Q: What is the target, and what is the starting design?

A: The target is a PEP-CTERM sorting domain-containing protein from Inhella, possibly just one domain of it. The binder is a nanobody, numbered sequentially rather than by an antibody scheme. Every structure here is a prediction, and every verdict on binding is computed from those structures, not measured.

Target: MIQTFRRHVAGLFAALSLAAAGTASAAPVLGAQLYWQGGDVTIEVQATSAGFTSELRLFNPNATSTFIAYNAPNGNPVGTTVTLNTAWLDTLYNVGDELKFGIYVTNTGNTFYLGSAARNADGVIHGTIDNTARAGWLRVGFEDLYGGGDRDYDDNVFDFRGSVRTTAQVSEPAALALVGLALVGAGFARRRGQRA

Starting design: QVQLQESGGGLVQAGGSLRLSCAASGSISSINGMGWYRQAPGKQRELVAVIPGRGINYADSVKGRFTISRDNAKNTVYLQMDSLRPEDTAVYYCNAKNFVVIGEEYWGQGTQVTVSS

Co-folded model of the target and the binder:
């Protein structure tokens, strides 16, 4: 009885640990970064009410940048998609490398990068990632004013899907493996306790 | 395989006007946006004006003085530059972007605009 109870309690604690470990960071996350996972990455233009028009660009390791899209509403239509295919990404990146996105604000000539404040000339975070806004997508938002503006990060919005993850997603591989082992162990213990 | 050819640059006195043209040819069916950038000696290249799919956008430094327009039938963009100032002196580059094929961003050879005081 004690061993059977301890196995059910361990399974419950593993399930509770999974729930706690699986809780997403409060969204949106300021200064989060994107990392390539070895396949295609799809980017979709989302609705904004921004007055400025910016170029979303990928800033490559070889000191070049690649134009992706203009923000809505005065740029590309909402729903416009761009795919970074694996073959192209392989020319510049390894799996696990950061995909450093940023905006070039055409009105002012300012460039702001996704990631930490130190990346930006004004010392301010300009980008966020929200993994809860749309199932299966990462929502990236930018603040397009030098000095940070009103901090709502909705001046430029782009959704990302495919072989891409946030910093928060990359930091959980051991927890996912441990949870998987716990679930298998709990299931195995439950079968023995129930059938034996 | 997109070629951009600028024309219309030259020397003009402050307060004067110039009209730049940029004709696109080749495989242009998926051009997302066209526009003008400029680069003065020792400066970074900066946007001047763009037609980014919808609408029209200007750098703050030229708003109200420059007018961009596009003739889709001719695949040509124009930049009407009025009330020119010496600080508008630069090489002006036509730019075209493609959003269907990643990495397709095209530049003209540039045309010199010189504004004397």
């Amino acid at each position: 009885m004690i061993q059977t109870f301890r196995r059910h309690v361990a399974g419950l604690f593993a399930a509770l640990s999974l729930a706690a470990a699986g809780t997403a960071s409060a969204a949106p996350v300021l200064g989060a970064q994107l990392y390539w996972q070895g396949g295609d990455v799809t980017i979709e233009v989302q609705a904004t009410s921004a007055g400025f028009t910016s170029e979303l660009r990928l800033f490559n390791p070889n000191a070049t940048s690649t134009f992706i899209a203009y923000n809505a509403p005065n740029g590309n239509p909402v729903g416009t998609t761009v795919t970074l295919n694996t073959a192209w990404l392989d020319t510049l990146y390894n799996v696990g490398d950061e995909l450093k996105f940023g905006i070039y604000v055409t009105n002012t000539g300012n460039t702001f990068y996704l990631g930490s404040a130190a990346r930006n000339a004004d010392g301010v975070i300009h980008g966020t990632i929200d993994n809860t806004a749309r199932a299966g997508w990462l929502r990236v938002g930018f603040e397009d004013l030098y000095g940070g503006g009103d901090r709502d990060y909705d001046d430029n919005v782009f959704d990302f899907r495919g072989s891409v993850r946030t910093t928060a997603q990359v930091s959980e591989p051991a927890a996912l493996a441990l949870v998987g082992l716990a679930l298998v162990g709990a299931g195995f213990a439950r079968r023995r306790g129930q059938r034996a | 395989q997109v070629q951009l050819q600028e024309s219309g640059g030259g020397l003009v006195q402050a307060g004067g006007s110039l009209r730049l043209s940029c004709a696109a040819s080749g495989s242009i069916s998926s051009i997302n946006g066209m526009g003008w950038y400029r680069q003065a000696p020792g400066k970074q290249r900066e946007l001047v004006a763009v037609i980014p799919g919808r609408g029209i956008n200007y750098a703050d430094s030229v708003k109200g003085r420059f007018t961009i327009s596009r003739d889709n039938a001719k695949n040509t963009v124009y930049l009407q530059m009025d009330s020119l100032r010496p600080e508008d002196t630069a090489v002006y580059y036509c730019n075209a972007k493609n959003f269907v094929v990643i990495g397709e961003e095209y530049w003209g050879q540039g045309t010199q605009v010189t504004v004397s005081s």

Q: How does the nanobody sit?

A: It lies across several target strands and their adjoining loops. Its framework supplies hydrogen bonds from Y37 to target E55, from L47 to the target's Y104 through backbone, and from D60 to target N107. In CDR2, V50 and P52 rest against target Y70, while N57 hydrogen-bonds to target T106 and N107. In CDR3, K97 and E105 form salt bridges with target E55 and R57 respectively, and I102 lies against target T66, L84 and W88.

Q: The first mutant is K97->T. What does the lysine touch, and what happens?

A: Besides pairing with target E55, it lies along target F67 and Y70, close to the like charge of target R57. The mutant is less likely to bind, by the model. Threonine keeps only F67, and is probably too short to reach the other partners.

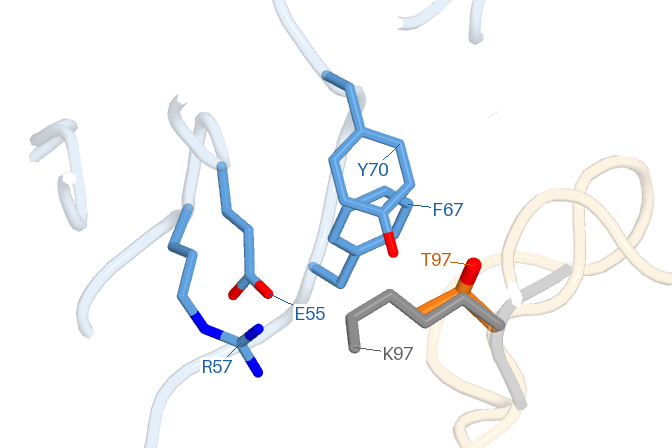
K97->T beside target E55, R57, F67 and Y70, with the old side chain gray, the new one orange and target residues blue. Dashes in these pictures mark polar contacts in a single prediction; the text goes by what most predictions agree on, which may be fewer bonds.

Q: What about G33->A in CDR1?

A: The glycine has no consistent contact with the target. This substitution is computed to be favorable, and the mutant becomes the parent, the design that later substitutions build on. The new methyl group meets target Y70. Binder K97 gains a hydrogen bond to that tyrosine and binder F99 gains contact with it, while V50 draws away. A snugger fit around the ring may explain the gain.

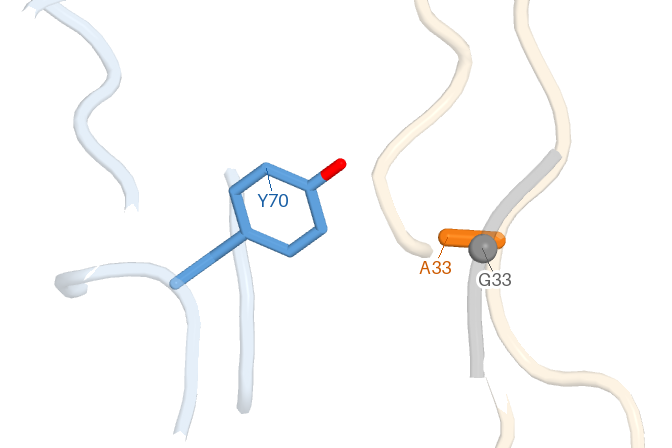
G33->A beside target Y70.

Q: And R54->S in CDR2?

A: In the parent, the arginine only grazes target N74. Replacing it is computed to be neutral, so the parent stays. Serine just brushes target P73 and G75, which suggests that this position contributes little.

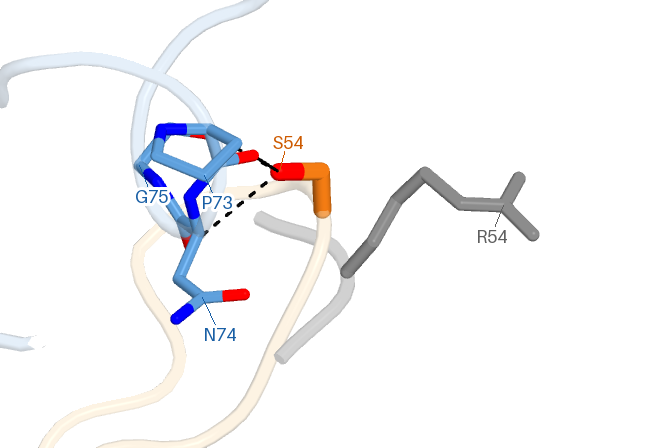
R54->S near target P73, N74 and G75.

Q: How does P52->L fare?

A: The proline rests against target T53, Y70 and G75. By the model, the mutant is about as likely to bind as the parent, and it is not kept. Leucine retains only Y70, so the proline's ring does not appear essential.

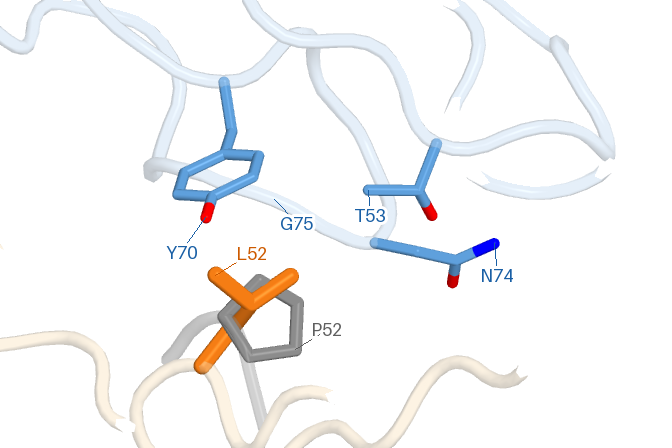
P52->L with target T53, Y70, N74 and G75.

Q: What happens with Y58->R and F99->M together?

A: Y58 in CDR2 lightly touches target N107, and F99 in CDR3 sits against target F67, Y70 and N76. The pair is computed to be unfavorable. The nanobody shifts, placing R58 against target V82 and M99 against target T64, with a backbone hydrogen bond to target S65. The original arrangement seems disrupted, but neither substitution can be blamed individually.

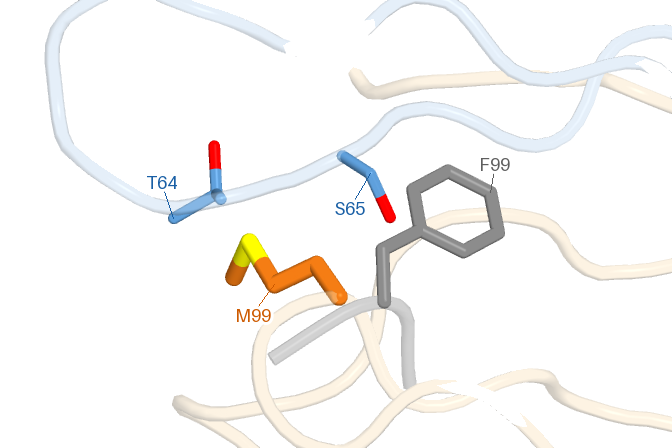
F99->M near target T64 and S65, with the old binder laid onto the new pose.

Q: What does V50->Y do?

A: The valine now sits at the edge of contact with target Y70. With tyrosine there, the nanobody is far less likely to bind, by the model, and cannot be placed reliably on the target. A bulky ring probably has no room beside Y70.

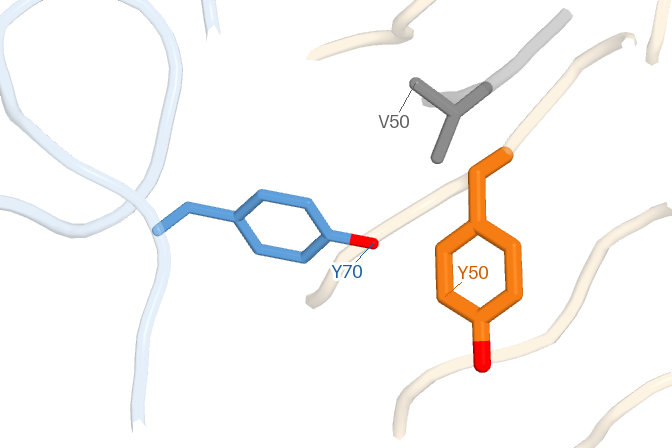
V50->Y beside target Y70.

Q: Back at position 52, what about P52->V?

A: The parent still has proline against target T53, Y70 and G75. Valine is computed to be unfavorable. It keeps Y70 and G75 and loses T53. Leucine also lost T53 without penalty, so contacts alone don't explain this. Valine's branching next to the backbone may suit the loop poorly.

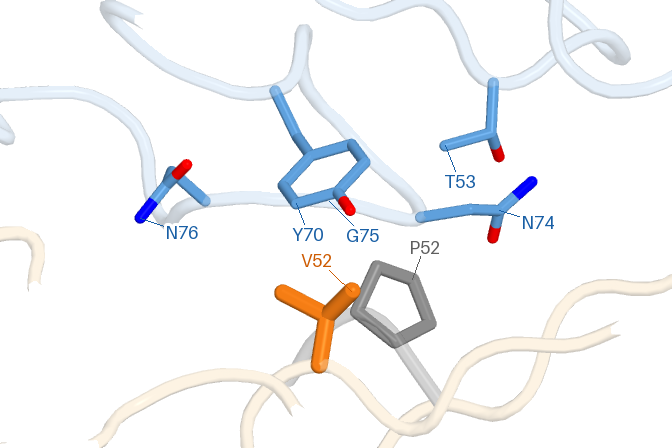
P52->V with target T53, Y70, N74, G75 and N76.

Q: And N57->T in the binder?

A: This asparagine leans on target T53 and hydrogen-bonds to target T106 and N107. The substitution is computed to be strongly unfavorable. Threonine hydrogen-bonds to T53 instead, both bonds to the loop disappear, and binder P52 loses its own contact with T53. The shorter side chain apparently cannot reach the loop that asparagine holds.

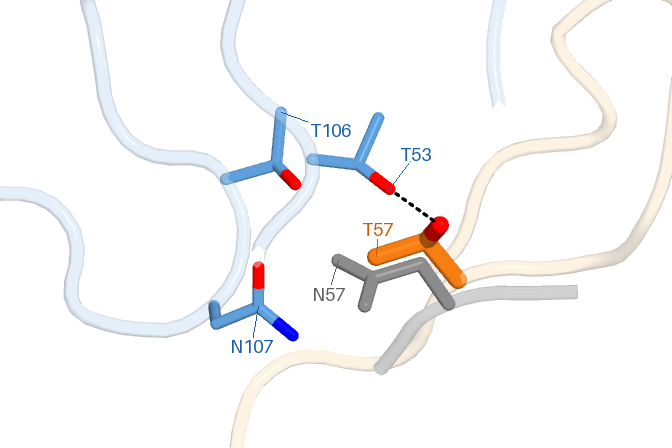
N57->T with target T53, T106 and N107.

Q: How do P52->M and I102->P do together?

A: P52 touches target T53, Y70 and G75, while I102 in CDR3 touches target T66 and L84. This mutant is more likely to bind, by the model, and becomes the parent. M52 lies against T53 and Y70, and P102 meets target V82 and L84. Flexible methionine may mold itself to the tyrosine, and proline may stiffen CDR3 over a nonpolar patch, but their contributions cannot be separated.

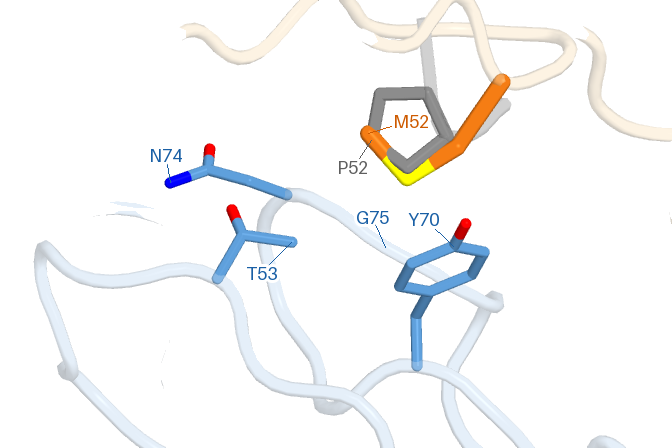
P52->M with target T53, Y70, N74 and G75.

Q: What about N57->D with G103->P?

A: N57 still touches target T53 and bonds to target T106 and N107, while G103 skims target T66 and F67. The pair is computed to be neutral and is not carried forward. D57 hydrogen-bonds to T53 and N107, and P103 meets target F67 and V82. Elsewhere, binder N32, M52 and Y58 gain contacts, but F99 loses target F67 and Y70. Gains and losses may cancel. Aspartate resembles asparagine in shape and, unlike threonine, still reaches N107.

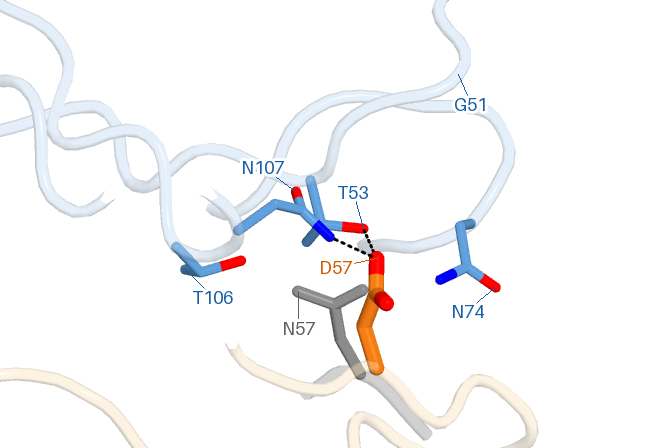
N57->D with target G51, T53, N74, T106 and N107.

Q: What comes of A59->F?

A: The alanine makes only glancing contact with target T106 and N107. The mutant is no more or less likely to bind, by the model, so the parent stands. Phenylalanine settles against target N107 and T108, but a nonpolar ring may gain little from such polar neighbors.

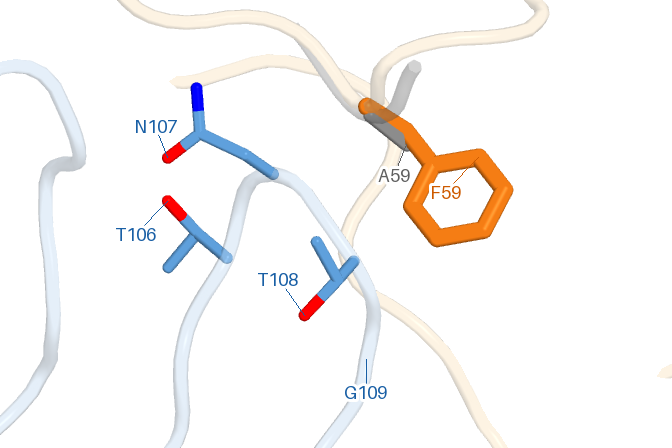
A59->F with target T106, N107, T108 and G109.

Q: And G53->D in CDR2?

A: The glycine makes no lasting contact with the target. Aspartate is computed to be neutral and is not adopted. It finds no partner either, so its charge presumably faces solvent.

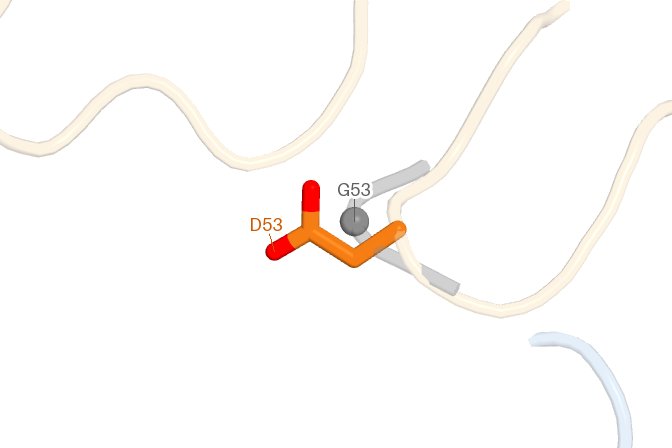
G53->D, with no target residue close enough to be drawn.

Q: What about V100->S in CDR3?

A: The valine stays clear of the target. By the model, binding is about equally likely with serine, and the parent is retained. Serine also stays clear, which probably explains why the change in polarity matters so little.

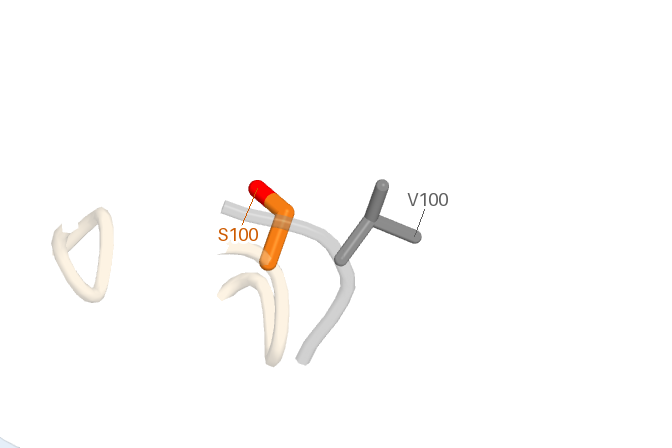
V100->S, with no target residue near enough to show.

Q: How does M52->Y with K97->R fare?

A: M52 rests against target T53 and Y70. K97 pairs with target E55, lies along target F67 and Y70, and hydrogen-bonds to the latter. The combination is computed to be highly unfavorable, and no dependable bound arrangement emerges. Both new side chains are bulkier and could crowd Y70, though either alone might be responsible.

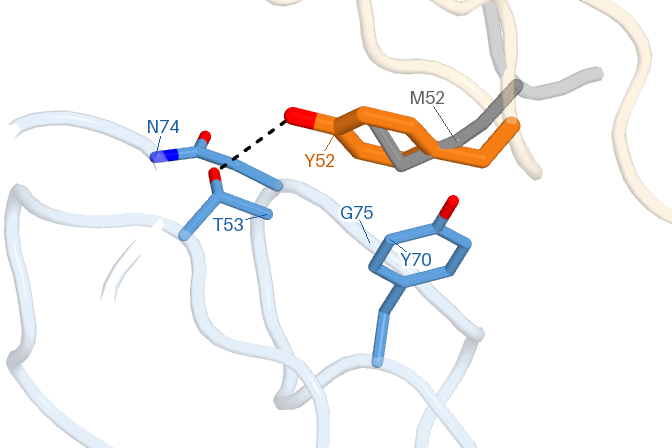
M52->Y with target T53, Y70, N74 and G75.

Q: What happens with A33->G and F99->M?

A: A33 by now only brushes target Y70, while F99 touches target F67, Y70 and N76. By the model, this mutant is more likely to bind, and it becomes the parent. The restored glycine makes no regular contact. M99 lies against Y70 and N76 and forms a backbone hydrogen bond with N76. Binder M52 gains contact with target N74, and binder I56 makes a backbone hydrogen bond there, while K97 loses its salt bridge to E55.

A closer fit to the target loop from N74 to N76 may be the reason, though neither substitution is tested alone. F99->M also appeared in an unfavorable pair, so its effect may depend on the residues around it.

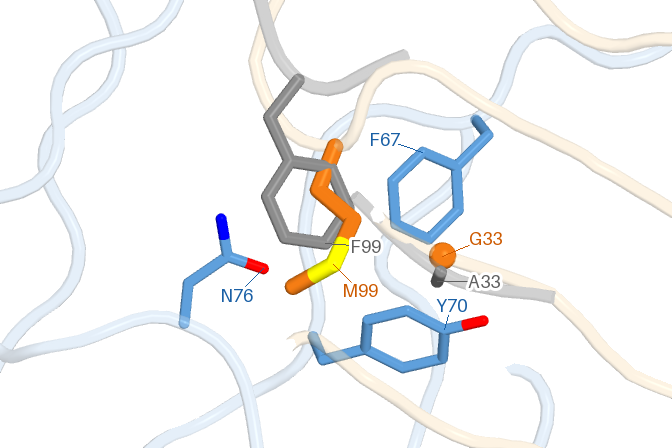
F99->M and A33->G with target F67, Y70 and N76.

Q: And M99->H?

A: The methionine touches target Y70 and N76, with that backbone bond to N76. Histidine is computed to be unfavorable and is dropped. It only grazes target N76 and V82, and binder K97 loses its hydrogen bond to Y70. K97 regains the salt bridge with target E55, but binder E105 also comes near that like charge. A polar ring seems to cover Y70 less well than methionine does.

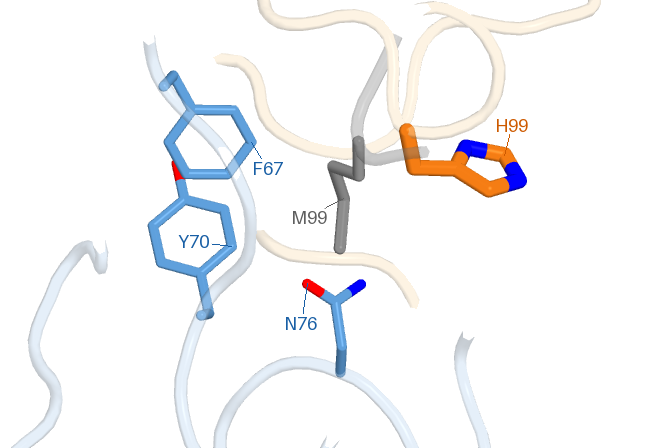
M99->H with target F67, Y70 and N76.

Q: What about G55->K with Y58->Q?

A: Both are at the fringe of the interface, G55 by target N74 and Y58 by target N107. The mutant is much less likely to bind, by the model, and its position on the target is uncertain. Such light contacts don't explain the drop. Glycine may permit a CDR2 turn that lysine disfavors, or the tyrosine may support the loop.

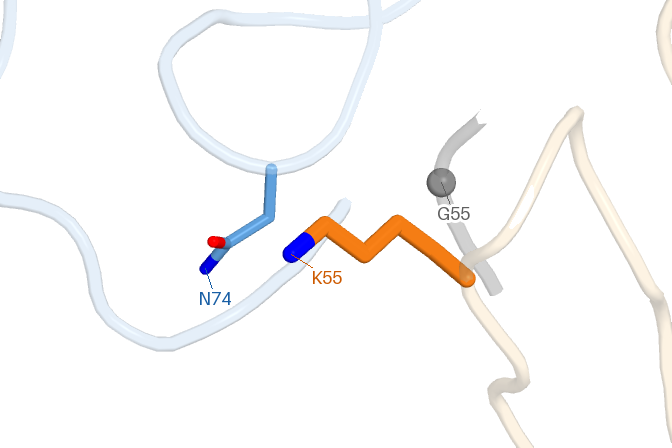
G55->K beside target N74.

Q: And Y58->N alone?

A: The tyrosine makes that same faint contact with target N107. The substitution is computed to be unfavorable, so the parent stays. Asparagine touches N107 just as lightly, leaving the contacts uninformative. All three mutants that replace Y58 fare worse, which hints at a structural role, although only this one isolates the position.

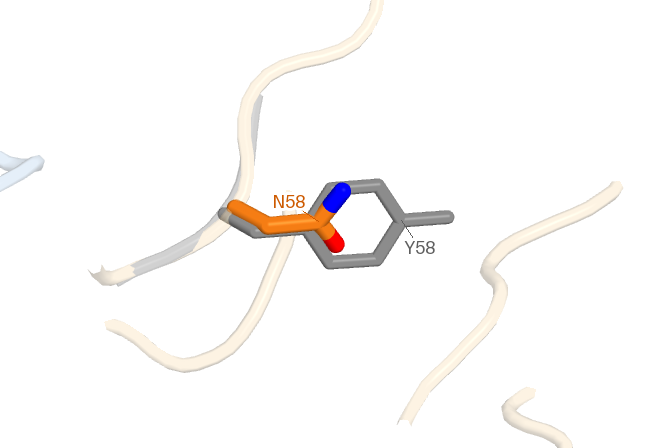
Y58->N, with no target residue within drawing distance.

Q: Which design is best overall?

A: It is the parent carrying P52->M, F99->M and I102->P, with position 33 back at glycine. It is far more likely to bind than the starting design, by the model, and its interface is predicted with confidence.

Final design: QVQLQESGGGLVQAGGSLRLSCAASGSISSINGMGWYRQAPGKQRELVAVIMGRGINYADSVKGRFTISRDNAKNTVYLQMDSLRPEDTAVYYCNAKNMVVPGEEYWGQGTQVTVSS

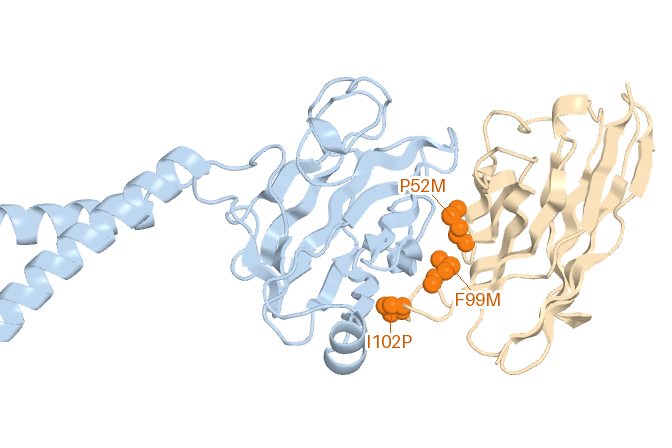
The final complex, with the target pale blue, the binder pale orange and side chains that differ from the start as orange spheres.

Q: What does this target want from a binder?

A: The predictions favor surrounding target Y70 with long, flexible side chains: methionine at binder positions 52 and 99, and lysine at 97. The lysine's reach to Y70 appears to matter more than its salt bridge, which the best design lacks. They also favor backbone hydrogen bonds with target N74 and N76, an asparagine-shaped side chain at binder 57 that reaches target N107, and a nonpolar residue such as proline at 102 against target V82 and L84. The support for both methionines and the proline comes from paired substitutions.

Binder Y37, L47, D60 and E105 hold target E55, Y104, N107 and R57 respectively in both the starting and final designs, though none is varied. Binder positions 53, 54, 59 and 100 tolerate the substitutions tried. The predictions disfavor a bulky ring at 50, short branched residues at 52, 57 or 97, histidine at 99 and loss of Y58. Less certainly, they argue against extra bulk at 52 and 97, and against replacing G55.